Mutating a helical minibinder against a DUF3158 family protein

The target is a DUF3158 family protein from Pasteurellaceae, and the sequence used here may represent one domain of it. Its binding site spans a helix, strands bearing both hydrophobic and charged side chains, and an adjoining loop.

Target sequence: MYRELAKKADVNNVLKQLFSHLETEADYQILFEQVHQARTAFMDYQLEMVQRVRASELQHLPIFMIKDKSSSSGGTFLRWRSMHHTGTGETVWQPLLTDSHVPESLRNQLVAVEKDRILVNMQISIFNYILRQLSECASKIEKVENAL

Starting binder, 94 residues long: SKLEKETAEVMEELFDLLARSAAYAKKSGSKKFMKKFKKLFDKVMKLVKKVFKGEAPGETEEDLLAQAKKLHKELEDFLDILIEDDKNGGGKSN

The predicted pose of the binder on its target:
């Protein structure tokens, strides 16, 4: 699932632009906008993963996947939520891997989806880091250009 | 759809309000606040079944959005009460 979403958002091509010749503040701002647009497109594709989980056999488990926003970065992350408590993270899905009432095939599907969720969230974190670095570089280059 | 995106956004806010309300209600030590929290938690989970598990026979996307917004308001009001109580040194059961 992750690789499919990364292809749809053209992630490889956008990341290659980091190796372009960046000289002026405008160069950094243009690349920032391109990366920002790629992150936005990728975040729209996160909903496809949520919908696939909702339509899967995982719907019968007392857990669900959401697209949750990060206040510090403006990006969105995929998270598991429980029908039984407000906690997040491993406490939501890990008990189901050892629950004797959960069929092995359903545990295997849960593991596969969790691995994809990790990769999707990794890509958002990478975009967020790149966007922060480009913004900081643009600011520094602007100061250099203004000193002339 | 536009309505599905809007409902998902409201549900995201509901989960944040739930987590914050749980923390304040637990910190308060009040059985009344915990009972109210558990009722709101159950209402949110019934809505989760409709929105995320597809268990909404006969309800439109507009009906689900309206339910999400109503519950969002209920949780906001409850959280305001919990926060105000915490500022006053924590609630006793009322």
């Amino acid at each position: 699932m992750y690789r499919e979403l990364a292809k749809k958002a053209d992630v490889n091509n956008v990341l290659k632009q980091l190796f372009s010749h960046l000289e002026t503040e405008a160069d950094y701002q243009i690349l920032f906008e391109q990366v920002h647009q790629a992150r936005t497109a990728f975040m729209d594709y996160q909903l496809e993963m949520v919908q696939r989980v909702r339509a899967s056999e995982l719907q019968h488990l007392p857990i669900f996947m959401i697209k949750d926003k990060s206040s510090s970065s403006g990006g969105t992350f995929l998270r598991w939520r429980s029908m039984h408590h407000t906690g997040t993270g491993e406490t939501v899905w890990q008990p189901l891997l050892t629950d004797s009432h959960v069929p092995e095939s359903l545990r295997n599907q849960l593991v596969a989806v969790e691995k994809d969720r990790i990769l999707v969230n990794m890509q958002i974190s990478i975009f967020n880091y790149i966007l922060r670095q480009l913004s900081e570089c643009a600011s520094k280059i602007e100061k250099v250009e203004n000193a002339l | 759809s536009k309505l599905e995106k809007e409902t998902a956004e409201v549900m995201e806010e509901l989960f944040d309000l739930l987590a914050r309300s749980a923390a304040y209600a637990k910190k308060s030590g009040s059985k009344k606040f915990m009972k109210k929290f558990k009722k709101l938690f159950d209402k949110v989970m019934k809505l989760v079944k409709k929105v995320f598990k597809g268990e909404a026979p006969g309800e439109t996307e507009e009906d689900l959005l309206a339910q999400a917004k109503k519950l969002h308001k209920e949780l906001e009001d409850f959280l305001d009460i919990l926060i105000e109580d915490d500022k006053n040194g924590g609630g006793k059961s009322n």

All structures, and every judgment that a mutation strengthens, weakens or preserves binding, come from computation rather than measurement.

The binder meets the site with its first two helices. Its Phe15 and Phe52 lie against target Phe64 and Ile66, while its Phe41 rests on the target loop from Met83 to Thr86. Each mutant is made from, and compared with, the best design so far, called the parent.

The first mutant changes binder Glu12 to Leu in helix 1. The glutamate lies against target Asp68 and Lys69, despite sharing the charge of Asp68, and hydrogen bonds to the Lys69 backbone. The mutant is predicted to bind more weakly and is set aside. It has no reliably modelled position on the target, but losing the hydrogen bond may cost more than removing the repulsion gains.

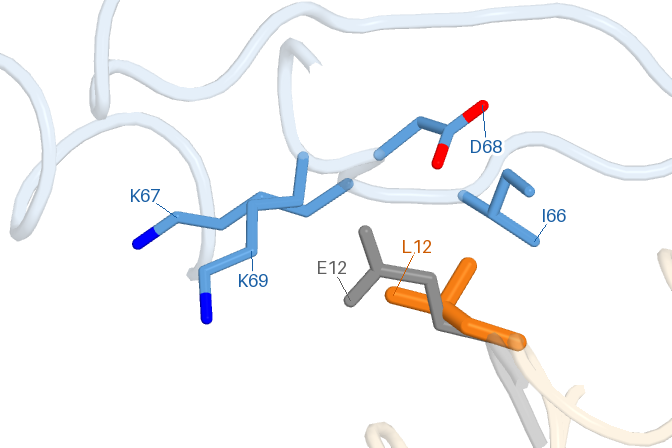
Binder Glu12 to Leu beside target Ile66 through Lys69, with the old side chain gray, the new one orange and target residues blue. Only one of the repeated predictions is pictured each time, with dashes for its possible hydrogen bonds; the text follows the consensus of the predictions, so the two can differ.

In helix 2, binder Phe52 to Tyr alters a ring that sits against target Phe64 and Ile66. This mutant comes out ahead in the prediction and becomes the parent. Tyrosine keeps the same hydrophobic partners, so the contacts do not explain why the added hydroxyl helps.

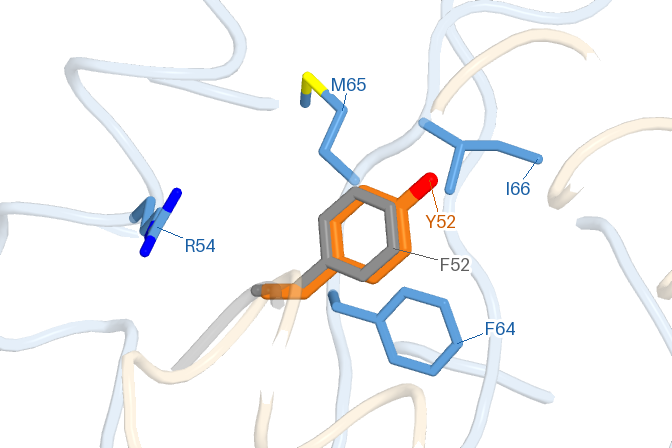
Binder Phe52 to Tyr, with target Arg54, Phe64, Met65 and Ile66.

Binder Glu12 to Leu is now made with Tyr52 present, again replacing the glutamate beside target Asp68 and Lys69. Predicted binding is far worse, and the parent stays. Here too the model cannot place the binder with confidence. A purely hydrophobic side chain probably suits this charged patch poorly.

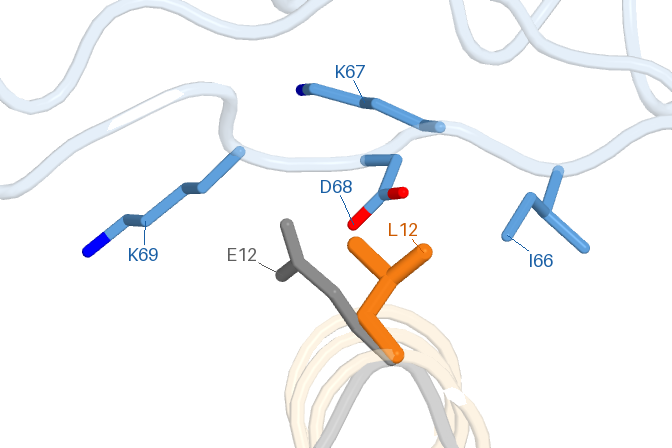
Binder Glu12 to Leu, superimposed on the parent's pose, near target Ile66 through Lys69.

Binder Gly54 to Glu adds a side chain at a loop position that only grazes target Arg54. The mutation is predicted to be tolerated, with little change, and is not kept. The glutamate rests against target Arg54 and Ala55 without forming a salt bridge. Its extra contact may simply offset the lost backbone freedom of glycine.

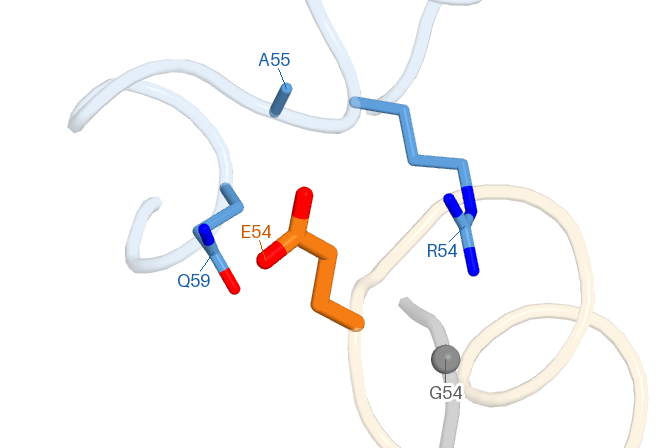
Binder Gly54 to Glu, with target Arg54, Ala55 and Gln59.

The next mutant combines binder Phe41 to His and Lys53 to His, both in helix 2. Phe41 covers target Met83 through Thr86, and Lys53 hydrogen bonds to the backbone of target Gln59, Leu61 and Ile63. By the model, this mutant is far less likely to bind, and it is dropped. No dependable complex emerges. Histidine is more polar than phenylalanine and shorter than lysine, so either mutation could be responsible.

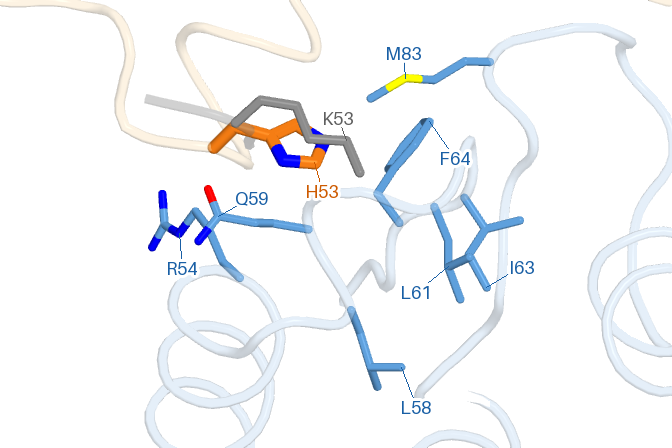
Binder Lys53 to His, with nearby target residues including Gln59, Leu61 and Ile63.

Binder Glu4 to Leu is paired with Val48 to Trp. Glu4, in helix 1, hydrogen bonds to target Gln51, while Val48, in helix 2, fits against target Phe64 and Met83. The pair is predicted to be very damaging, so the parent stands. The binder's placement becomes uncertain. Tryptophan may be too bulky for the space valine fills, and leucine cannot make the hydrogen bond, but the effects cannot be separated.

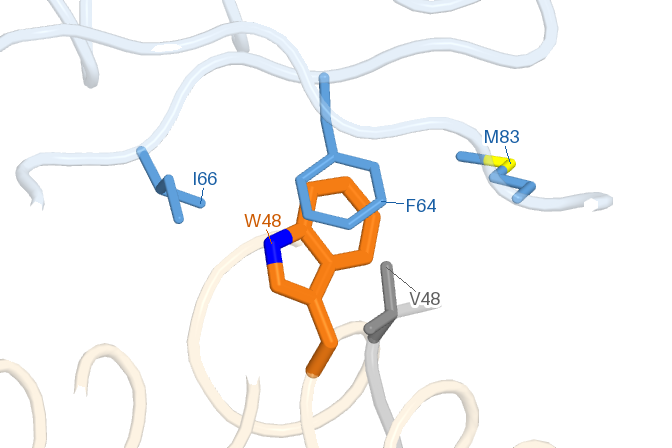
Binder Val48 to Trp, with target Phe64, Ile66 and Met83.

Binder Phe41 to Ser and Lys53 to Ser replace the ring on the target's Met83 loop and the amine that reaches the target backbone around Leu61. The mutant falls far behind in the prediction and is discarded. As with the histidines, no trustworthy arrangement is found. Serine is probably too small for either job, though which loss matters more is unknown.

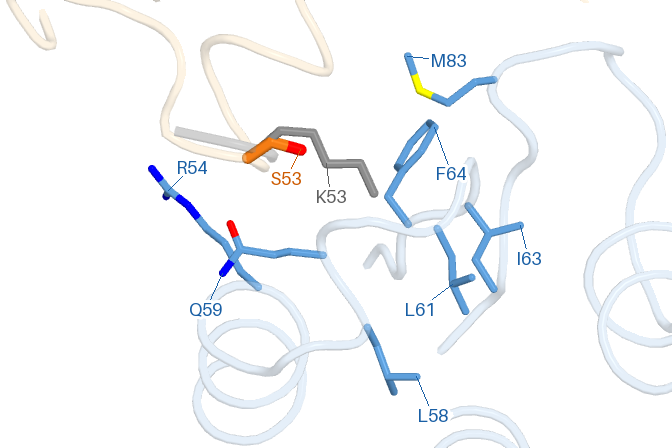
Binder Lys53 to Ser, superimposed on the parent's pose, with target residues including Gln59, Leu61 and Ile63.

Back in helix 1, binder Ala19 to Asp changes a residue that just brushes target Thr86. This mutant is predicted to bind much more tightly and becomes the parent. The aspartate forms a salt bridge with target Arg81 and a hydrogen bond to the backbone of target Gly87. Binder Leu18 and Ala22 also settle against target Thr86, and binder Met45 against target Phe64. The short carboxylate seems to fasten the helix to both strand and loop, improving the fit of its neighbors.

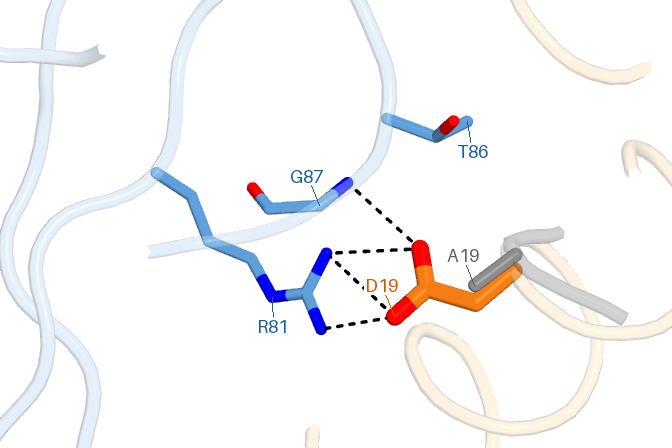
Binder Ala19 to Asp, with target Arg81, Thr86 and Gly87.

On the same helix, binder Ala8 to Tyr comes with Asp16 to His. Ala8 scarcely reaches target Leu47, and Asp16 has no consistent partner. The combination is predicted to be advantageous, and both mutations join Tyr52 and Asp19 in the parent. Tyr8 lies against target Leu47 and Val50 and hydrogen bonds to target Arg54, while His16 hydrogen bonds to target Asp68. Binder Glu4 gains a salt bridge with Arg54, and binder Glu12 loses contact with Asp68. Covering the target helix and easing the crowding of negative charges could both contribute, so neither mutation alone gets the credit.

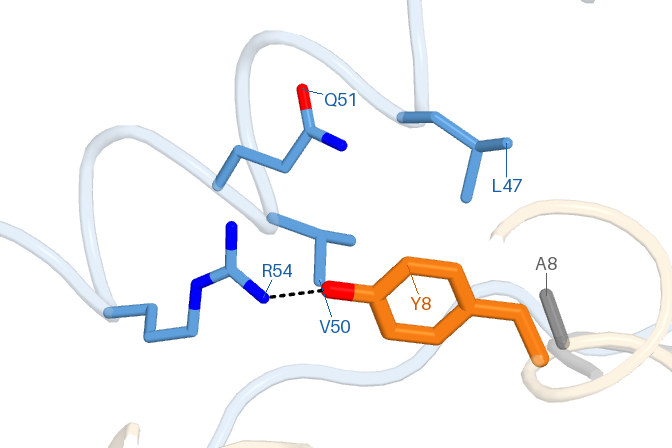
Binder Ala8 to Tyr, with target Leu47, Val50, Gln51 and Arg54.

Binder Ala22 to Met lengthens a helix 1 side chain that touches target Thr86. The prediction is about level with the parent, which keeps alanine. Methionine meets the same threonine, and a distant salt bridge appears between binder Lys5 and target Asp44. The longer side chain apparently finds little more to cover.

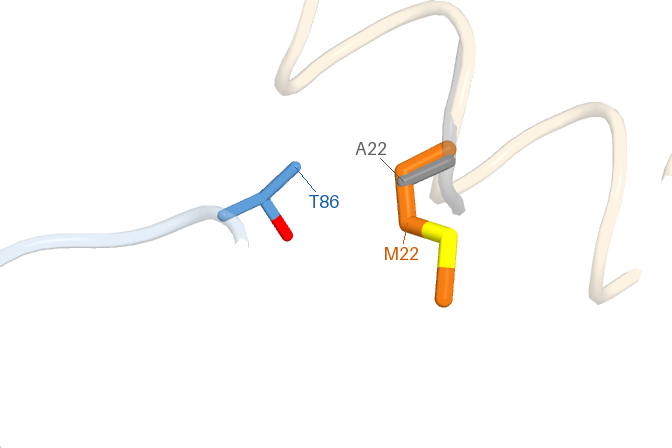
Binder Ala22 to Met beside target Thr86.

Another helix 1 mutant carries binder Glu4 to Arg and Phe15 to Tyr. Glu4 pairs with target Gln51 and Arg54, and Phe15 sits against target Phe64, Ile66 and Arg81. It is predicted to bind far more weakly and is not carried forward. Tyr15 retains those partners, but Arg4 puts a positive charge near target Arg54, which loses its hydrogen bond to binder Tyr8. Binder Glu12 and Leu18 also lose contacts. Repulsion is a plausible cause, although burying the new hydroxyl could be costly too.

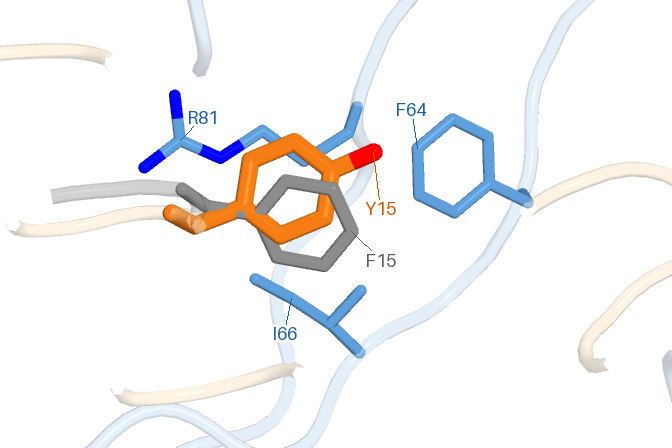
Binder Phe15 to Tyr, with target Phe64, Ile66 and Arg81.

Binder Tyr8 to Phe removes the hydroxyl from a residue that hydrogen bonds to target Arg54 and covers target Leu47 and Val50. Predicted binding is essentially unchanged, and tyrosine stays. Phenylalanine keeps the packing without the hydrogen bond, suggesting that whatever this position contributes comes mainly from the ring.

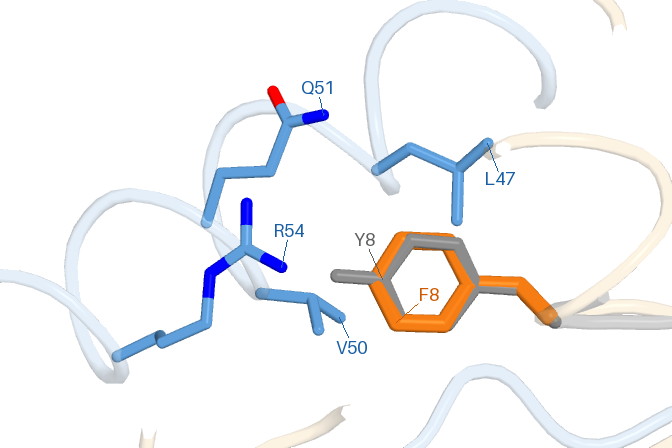
Binder Tyr8 to Phe, with target Leu47, Val50, Gln51 and Arg54.

Binder Phe41 to Gln changes only the residue lying across target Met83 through Thr86. The mutant is predicted to bind worse, so phenylalanine remains. Glutamine makes only glancing contact with target His84, His85 and Thr86, although binder Lys5 gains its salt bridge to target Asp44. This single mutation suggests that the loop needs a broad hydrophobic face to rest against.

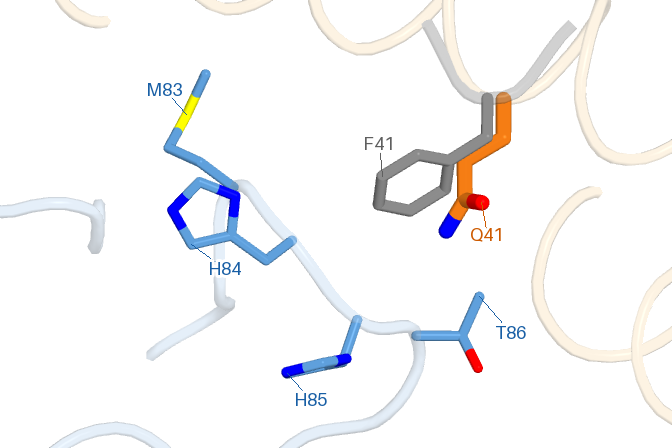
Binder Phe41 to Gln, with target Met83, His84, His85 and Thr86.

Binder Asp19 to Gln puts a longer, neutral side chain in place of the one linking target Arg81 and Gly87. It comes out behind in the prediction, and aspartate is retained. Glutamine only skims target Arg81, Thr86 and Thr88, making neither the salt bridge nor the backbone hydrogen bond. Binder Phe15 and Leu18 lose touch with Arg81 and Thr86 respectively, and binder Glu12 returns toward target Asp68. Polarity alone appears insufficient here.

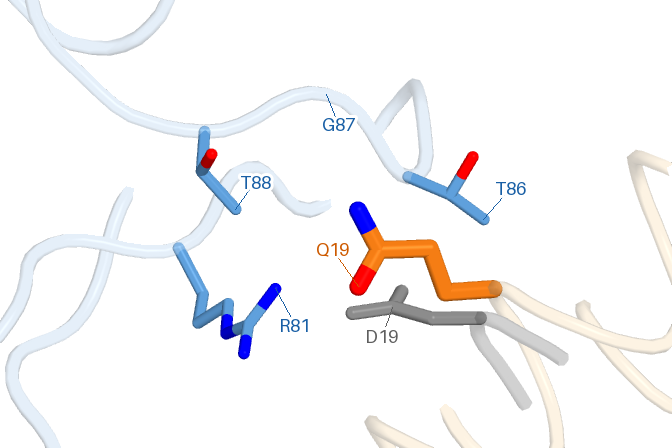
Binder Asp19 to Gln, with target Arg81, Thr86, Gly87 and Thr88.

Binder Glu12 to Asp is combined with Lys53 to Asp. In this parent Glu12 touches target Lys67, and Lys53 still bonds to the backbone of target Gln59, Leu61 and Ile63. The model finds this mutant much less likely to bind, and the parent is unchanged. Asp12 bonds to the target Lys69 backbone but sits near the like charge of target Asp68. Asp53 trades the backbone bonds for a salt bridge with target Arg54, which loses its links to binder Glu4 and Tyr8. That bridge may displace more useful interactions, though Asp12 could share the blame.

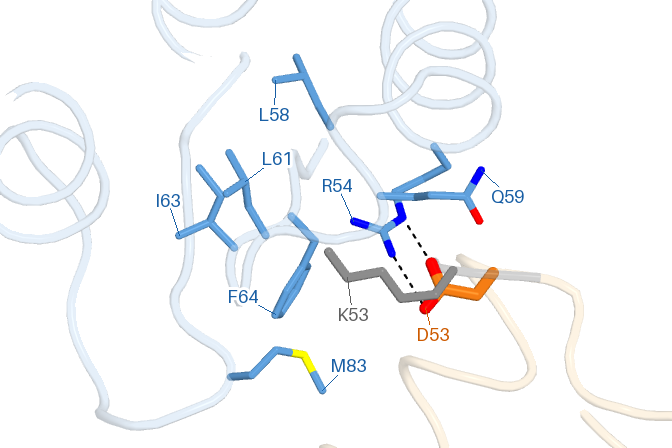
Binder Lys53 to Asp, with target residues including Arg54, Gln59, Leu61 and Ile63.

Binder Asp19 to Leu and Phe41 to His alter the partner of target Arg81 and Gly87 together with the ring on target Met83 through Thr86. The pair is predicted to be strongly damaging, and neither is kept. Leucine touches Thr86 but lacks the polar bonds, histidine hardly engages the loop, and binder Phe15 and Leu18 again lose contacts. Both mutations probably loosen the hold on this region, consistent with the glutamine mutants at each position.

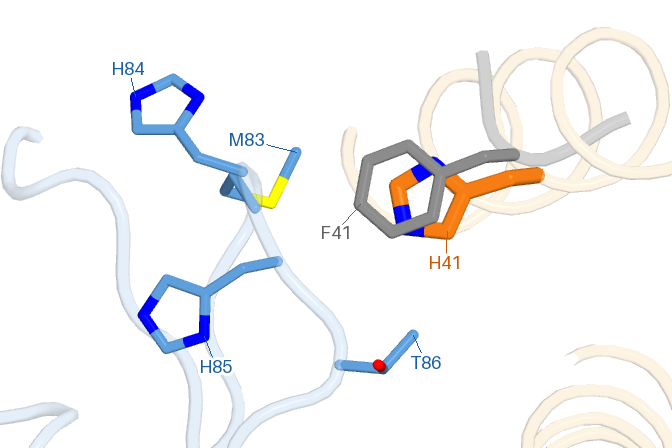
Binder Phe41 to His, with target Met83, His84, His85 and Thr86.

Binder Ile81 to Ser changes a helix 3 residue with no lasting target contact. The mutation is predicted to be neutral and is not adopted. Serine also stays clear of the target, which likely explains the result. The salt bridge from binder Lys5 to target Asp44 reappears, again without evident benefit.

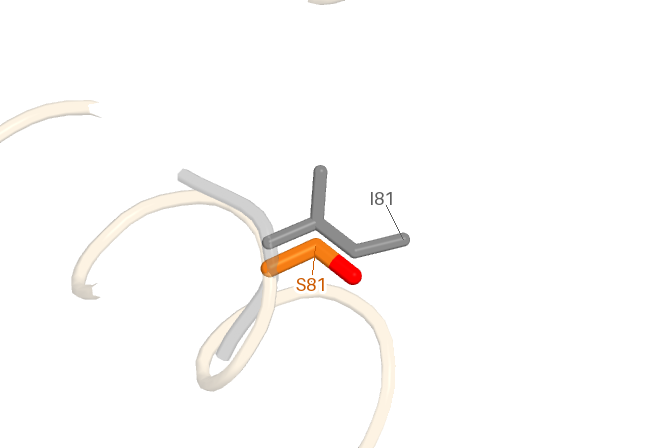
Binder Ile81 to Ser, with no target residue near enough to be drawn.

The best design overall carries Ala8 to Tyr, Asp16 to His, Ala19 to Asp and Phe52 to Tyr. It is predicted to bind far better than the start, and its interface is modelled with confidence.

Final sequence: SKLEKETYEVMEELFHLLDRSAAYAKKSGSKKFMKKFKKLFDKVMKLVKKVYKGEAPGETEEDLLAQAKKLHKELEDFLDILIEDDKNGGGKSN

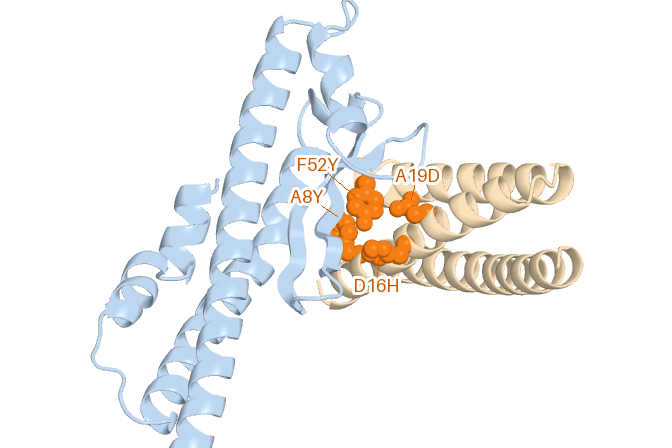
The whole final complex, with the target pale blue, the binder pale orange and side chains that differ from the start as orange spheres.

For this target, the predictions favor a hydrophobic center bordered by well-placed polar groups. Binder Phe15, Met45, Val48 and Tyr52 together cover target Phe64, Ile66 and Met83, with tyrosine preferred to phenylalanine at 52. Around the target loop, single mutations support aspartate at binder position 19, to engage target Arg81 and Gly87, and phenylalanine at 41. Evidence from paired mutations is less direct, but favors an aromatic ring at binder position 8, histidine at 16, glutamate at 4 beside target Arg54, and lysine at 53 to reach the target backbone.

The predictions argue against leucine at binder position 12, neutral replacements at 19 and polar ones at 41. More tentatively, they disfavor a positive charge at 4, a bulky residue at 48 and shorter side chains at 53. Larger side chains at binder positions 22 and 54 bring no predicted gain.